Student: A histidine on a helix of this hydrogenase maturation protease from Sulfurimonas meets both backbone and aromatic rings of a 66-residue minibinder. What does the surrounding site want?

Target: MRAVIGYGSSIRGEDAFGLDVIKELQKLPLKETKLFSAHQLTPETVLELQDADEIIFIDTCHDDKNPYALACSLALQSTLNLSHHISPKTIIYMLRSLYAKNPHFYIYSMMSGSFDGITDNVRYKDRVSMTTDHIVSFGGE

Starting binder: MRRRYTIFREDGTWFIILPGDATKRELEEAAREALRRALAENPDETDWEPMIWYNPDTGEWVVFVD

Structure prediction before any mutation:
């Protein structure tokens, strides 16, 4: 079973990206896939995901400087759960340490320089559509 | 590794870029290569996690360890 979790804020412009991709995926007849939406990842999320063999995380990254440096920043956030959110890495570590689970995982993360509004609605909708299609083909059916 | 990757190092991290159509097997191979390079440069560090990230803006996978 594959879990796909999109998370972010519906009222902060492009921070809704993960939520919007989930809304599009919900329209499709996906096999062996469970879809989840949340404002943020929490320890309770670990319980919801514990039966998955594969987990896809979908979110928005705030920093638009260097996308590769941003990927490193996402990994570093796993040690900063005091900021009231938990990273994908932390979820995976909790699954390993608390439930003896080791799913494969992948991160889909759109780069955004602003959460105060969508500055290019055509680009944003295209990214949502493209990401939806990619997850369908990547997930196998 | 049979597929030609774009490989580079930035801020002490090795990154491997693959096309968006890369298979799960190819992504796992890239993760092992990034891990190999990190261990070779930091032999006393054993707590590395492979990260496999799809960037919708480029349509590419970015693979590294952290």
């Amino acid at each position: 079973m594959r879990a796909v979790i999109g998370y972010g804020s519906s009222i902060r412009g492009e921070d809704a990206f993960g939520l919007d991709v989930i809304k599009e995926l919900q329209k499709l007849p996906l096999k062996e896939t469970k879809l989840f939406s949340a404002h943020q990842l929490t320890p309770e999320t670990v319980l919801e995901l514990q039966d998955a063999d594969e987990i896809i995380f979908i979110d928005t990254c705030h920093d638009d400087k260097n996308p590769y440096a941003l990927a490193c920043s996402l990994a570093l956030q796993s040690t900063l759960n005091l900021s009231h959110h938990i990273s994908p890495k932390t979820i995976i570590y909790m699954l390993r340490s608390l439930y003896a689970k080791n799913p494969h995982f992948y991160i889909y993360s759109m780069m955004s320089g602003s959460f105060d509004g969508i500055t290019d609605n055509v680009r944003y909708k295209d990214r949502v559509s493209m990401t939806t299609d990619h997850i369908v083909s990547f997930g196998g059916e | 590794m049979r597929r030609r990757y774009t490989i580079f190092r930035e801020d002490g991290t090795w990154f491997i870029i693959l096309p968006g159509d890369a298979t799960k097997r190819e992504l796992e191979e890239a993760a092992r290569e990034a891990l190999r390079r990190a261990l070779a440069e930091n032999p006393d560090e054993t707590d590395w996690e492979p990260m496999i990230w799809y960037n919708p803006d480029t349509g590419e996978w970015v693979v590294f360890v952290d």

Tutor: The structures and binding effects are all model predictions, so experiments might show something different. Each variant mutates the parent sequence, meaning the best binder so far.

Student: What does Y5->R + F8->R + K24->A + E28->R do?

Tutor: Predicted affinity is far lower. Binder position 8 leaves target Y68, and position 24 loses its salt bridge to target E54. The new R28 pairs with target E141 in a shifted pose, apparently without compensating.

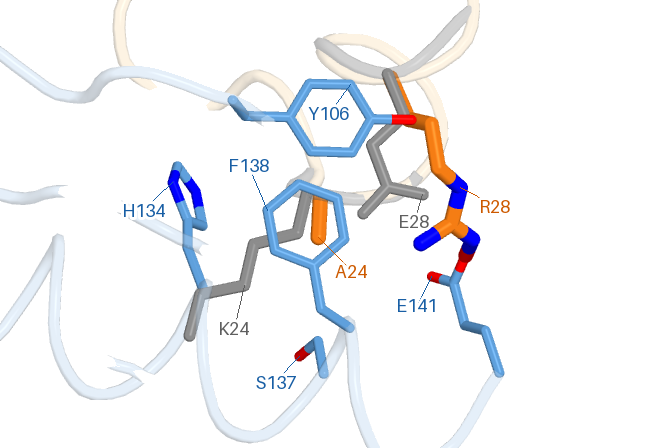
K24->A and E28->R near target F138 and E141, with the old binder overlaid on the new pose, old side chains gray, new ones orange and target residues blue. The close-ups each come from a single predicted structure, whose polar contacts are dashed; only those that persist from model to model count as bonds in the text.

Student: And T13->W + E49->L + Y54->H + W61->L?

Tutor: It is predicted to bind much more weakly. Leucine at 49 cannot keep the salt bridge to target R96. Binder W61 lies against target Y106, Y108, H134 and F138, whereas leucine only grazes H134, probably leaving that aromatic patch underfilled.

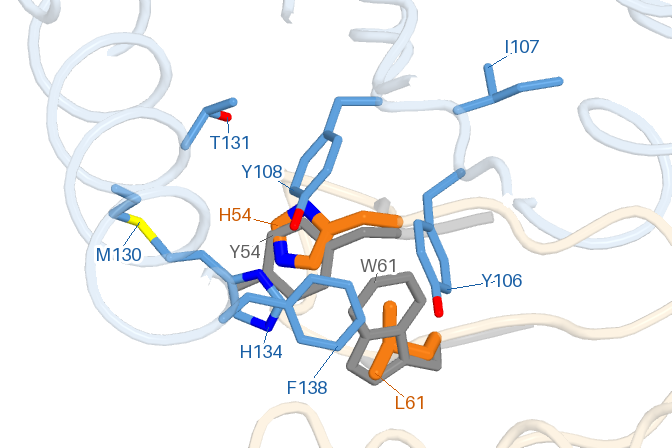
Y54->H and W61->L beside target Y106, Y108, H134 and F138.

Student: How about L27->F + I52->L + N55->M?

Tutor: Predicted affinity decreases sharply. Binder F27 still touches target F138, and L52 keeps the backbone pairing with target I107. Binder W53 loses a hydrogen bond to target S109, but the contacts offer no clear explanation.

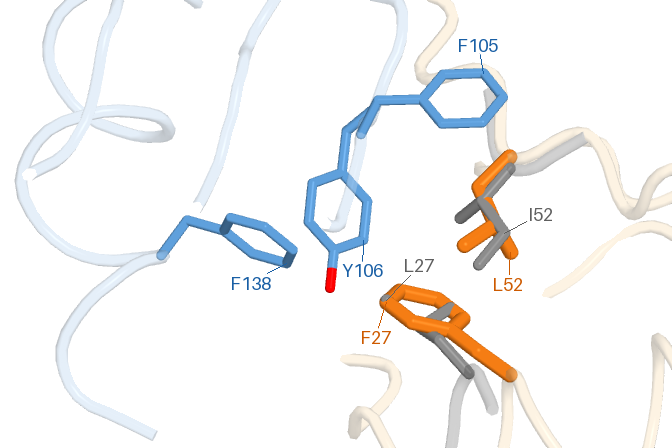
I52->L and L27->F near target Y106 and F138.

Student: What about L27->T + E28->V + Y54->V + V62->R?

Tutor: This is expected to reduce affinity greatly, and no reliable pose emerges. Shrinking binder L27 and Y54 may remove packing against target F138, Y108 and H134.

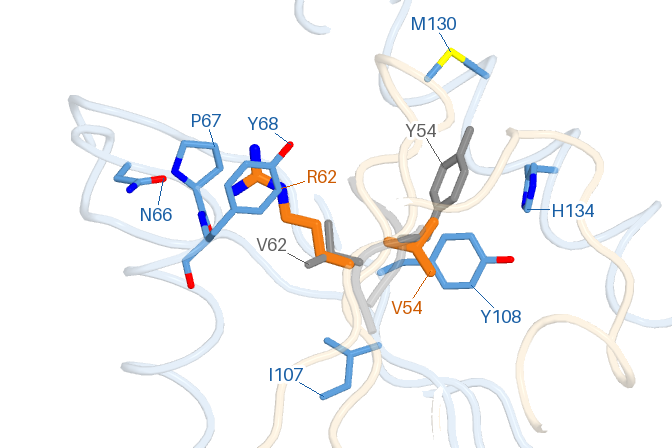
Y54->V and V62->R overlaid on the parent pose, near target Y68, Y108 and H134.

Student: And E28->D + N55->W + P56->W + F64->M?

Tutor: Predicted binding is much weaker. Both tryptophans find contacts, but binder position 56 trades target F17 and M110 for R127 and M130. Tryptophan may be too bulky for the spot proline occupies.

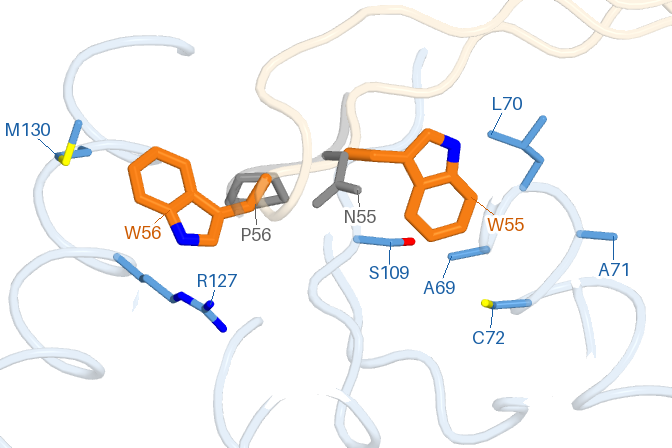
P56->W and N55->W with target L70, S109, R127 and M130.

Student: What happens with W53->Y + P56->W + D66->I?

Tutor: Predicted affinity is again far lower. Binder W56 misses target F17 and M110 here too, and I66 cannot form aspartate's salt bridge to target K89. The repeat casts suspicion on W56 without isolating it.

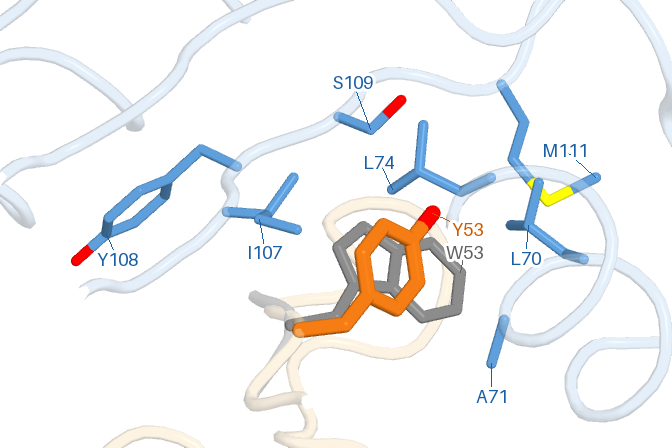
W53->Y beside target L74, I107 and S109.

Student: How does Y5->A + Y54->F + D66->A fare?

Tutor: Predicted affinity increases, and this becomes the parent sequence. Binder F54 keeps the backbone hydrogen bonds to target I107 and S109 and adds contact with M130, whose nonpolar side chain may suit a ring without a hydroxyl. Binder A5 makes no lasting contact, and A66 gives up the salt bridge to target K89, which thus seems dispensable. No single mutation can take the credit.

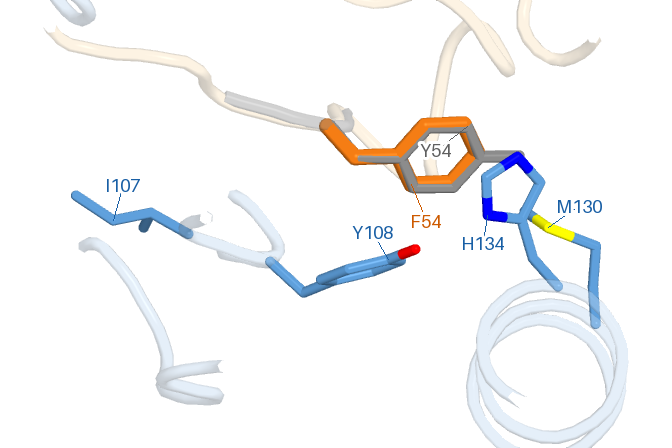
Y54->F among target Y108, M130 and H134.

Student: What about I17->V + L27->S + P56->I?

Tutor: It is predicted to bind far more weakly. Binder I56 gains contacts and V17 still meets target Y68, but the small, polar S27 loses target F138. That loss is a plausible cause, although binder F54 also slips away from target M130.

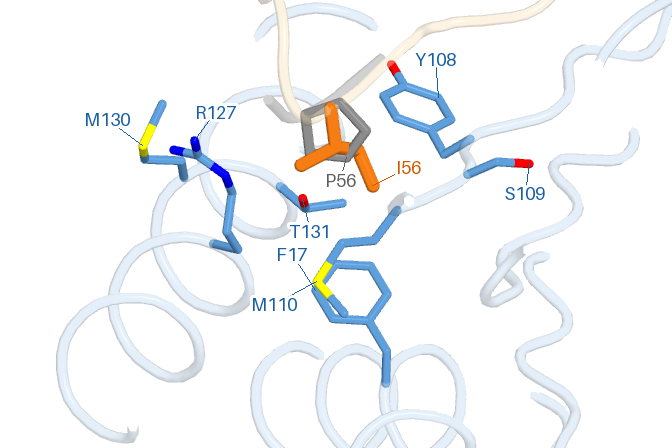
P56->I near target F17, S109, M110 and R127.

Student: And W53->S + N55->I + W61->L?

Tutor: Predicted affinity decreases steeply. Binder S53 only brushes target L70 and I107, while L61 keeps just target H134 from the aromatic patch. Both variants carrying W61->L suggest that this surface needs a broad ring.

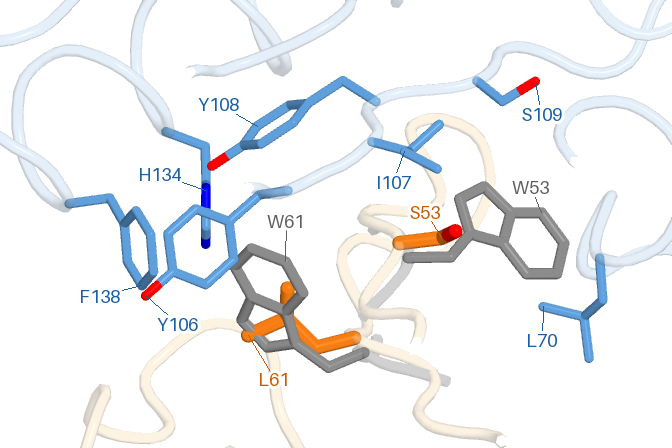
W53->S and W61->L with target Y106, I107, H134 and F138.

Student: What does R2->S + F8->I + W53->I + P56->V do?

Tutor: It is expected to enhance affinity and becomes the parent sequence. Unlike proline, valine has a backbone NH, and binder V56 hydrogen-bonds to the backbone of target S109 while keeping F17 and M110. Neighboring binder D57 gains a bond to the backbone of target M111. This longer pairing may help, though I56 makes it too, so it guarantees nothing. Binder I8 and I53 retain target Y68 and I107, respectively.

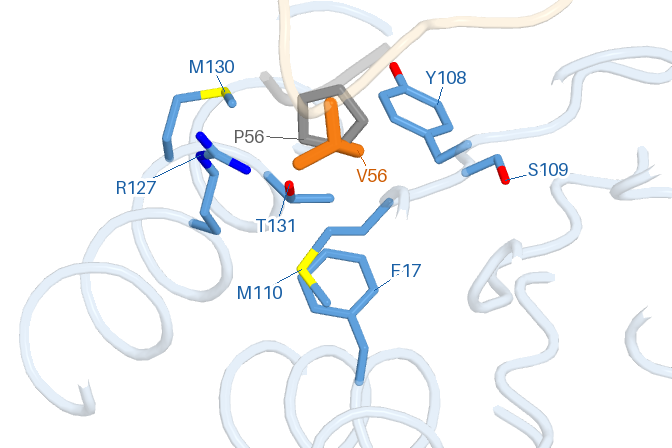
P56->V beside target F17, Y108, S109 and M110.

Student: How about F15->Y + A22->H + E28->D + I52->E?

Tutor: Predicted binding is far weaker, with no trustworthy pose. In the parent sequence, I52 rests on target Y106 and pairs with I107, so a charge there could disrupt the central strand.

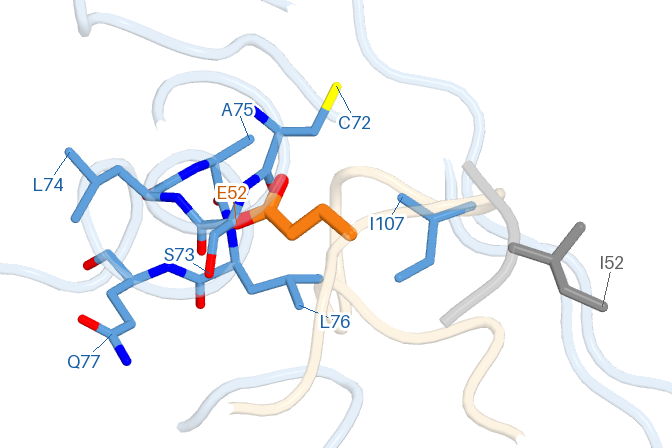
I52->E overlaid on the parent pose, with target L74 and I107.

Student: And I8->E + E10->V + M51->I + I53->Q?

Tutor: Predicted affinity is about the same, so the parent sequence stays. Binder V10 takes over target Y68 from position 8, and I51 keeps target F105. Binder Q53 still touches target I107 and bonds to S109, suggesting that a polar side chain is acceptable there.

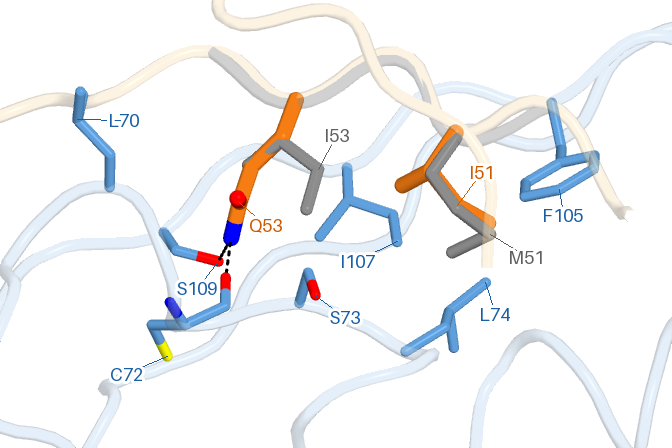
I53->Q and M51->I near target F105, I107 and S109.

Student: What about K24->H + P50->W + E60->W + W61->Q?

Tutor: This is expected to reduce affinity substantially. The pose moves, with binder W60 replacing W61 on the aromatic patch, and the salt bridges to target E54 and R96 disappear. Covering the patch is apparently not enough by itself.

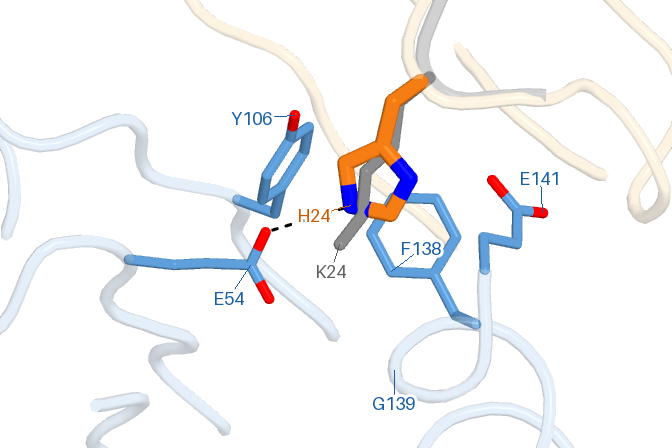
K24->H with target E54, Y106, F138 and E141.

Student: How does I8->V + F15->Y + G20->R + I53->M fare?

Tutor: Predicted binding is essentially unchanged. Binder Y15 hydrogen-bonds to target N66, R20 reaches target M130, and M53 adds target A71. These extra contacts bring no evident net benefit, and the mutations are not kept.

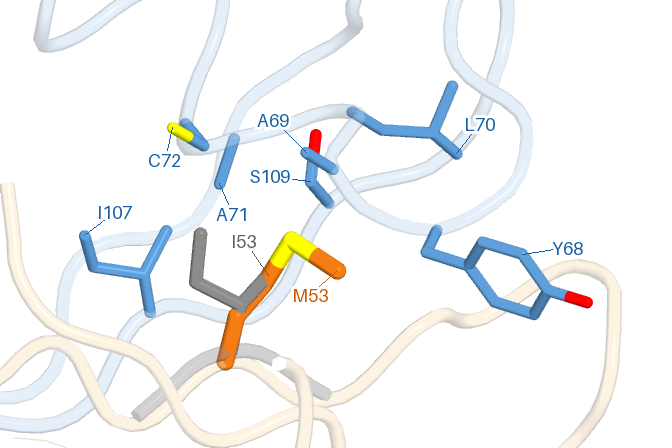
I53->M beside target A71 and I107.

Student: And E10->Y + L39->R + E41->T?

Tutor: Predicted affinity holds roughly steady, leaving the parent sequence in place. Binder Y10 settles against target N66, P67 and Y68, while positions 39 and 41 stay off the interface. More packing at this edge seems to add little.

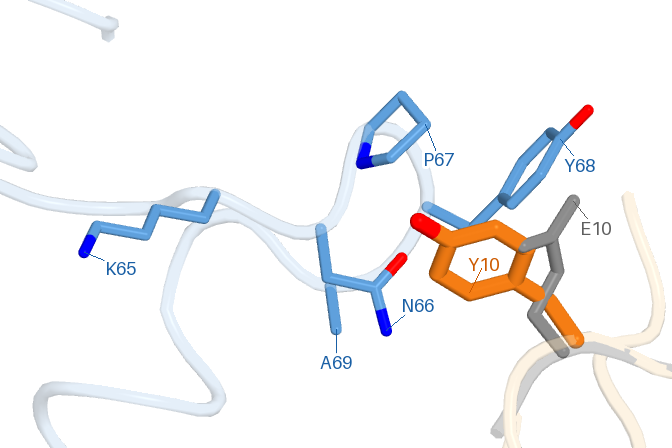
E10->Y near target N66, P67 and Y68.

Student: What happens with I8->V + L27->F + F54->S?

Tutor: Predicted affinity is much lower. Binder S54 keeps its backbone bonds but loses target M130 and H134, suggesting that the ring matters beyond strand pairing. Binder V8 also loses target Y68, and L27->F may contribute.

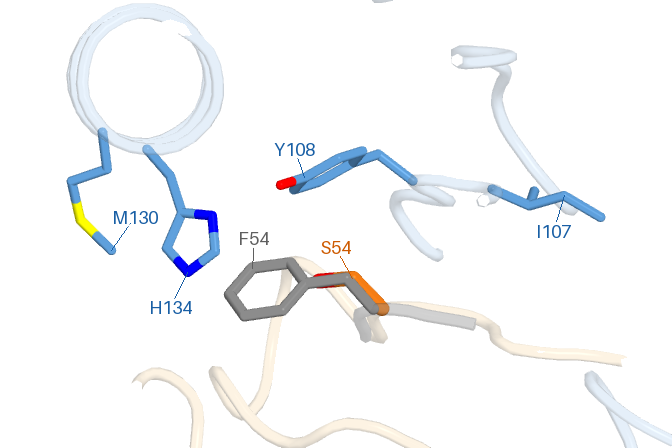
F54->S with target Y108, M130 and H134.

Student: What about E10->K + F15->E + F54->Y + F64->M?

Tutor: Predicted affinity is little changed, and the parent sequence stays. Binder K10 replaces I8 against target Y68. Binder Y54 loses target M130 but keeps Y108 and H134, so either ring appears workable.

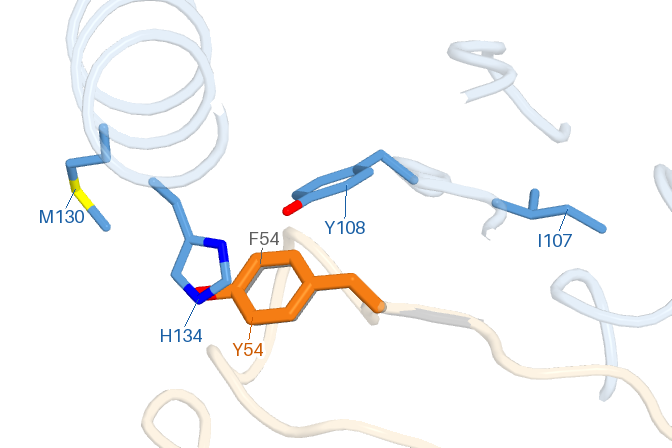
F54->Y among target Y108, M130 and H134.

Student: Which design comes out best overall?

Tutor: The one carrying Y5->A + Y54->F + D66->A and R2->S + F8->I + W53->I + P56->V, which is predicted to bind far more tightly than the start.

Final binder: MSRRATIIREDGTWFIILPGDATKRELEEAAREALRRALAENPDETDWEPMIIFNVDTGEWVVFVA

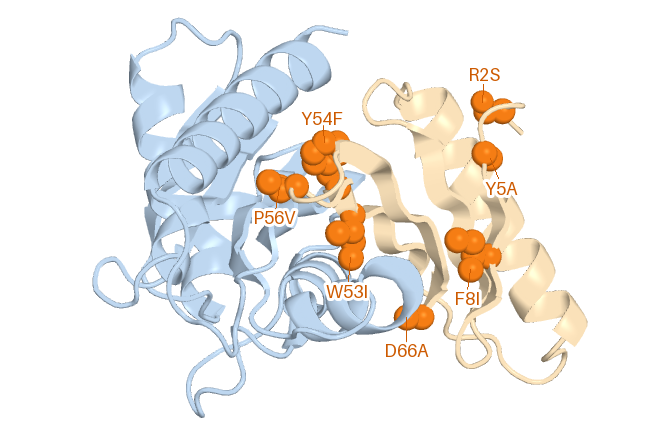
The final complex, with the target pale blue, the binder pale orange and side chains that differ from the start as orange spheres.

Student: So what does this target want from a binder?

Tutor: The predictions favor a binder backbone at 52 to 57 that pairs with target I107, S109 and M111. Because the mutations come in groups, side-chain preferences are inferences: isoleucine at 52, phenylalanine or tyrosine at 54, and a compact valine at 56. Binder W61 and L27 cover the target's aromatic patch, while binder K24, E49 and D57 form salt bridges with target E54, R96 and R127, respectively.

Binder position 53 and the edge facing target Y68 tolerate variety. The predictions disfavor variants with small side chains at 54, tryptophan at 56, a charge at 52, or replacements for K24, L27 or W61.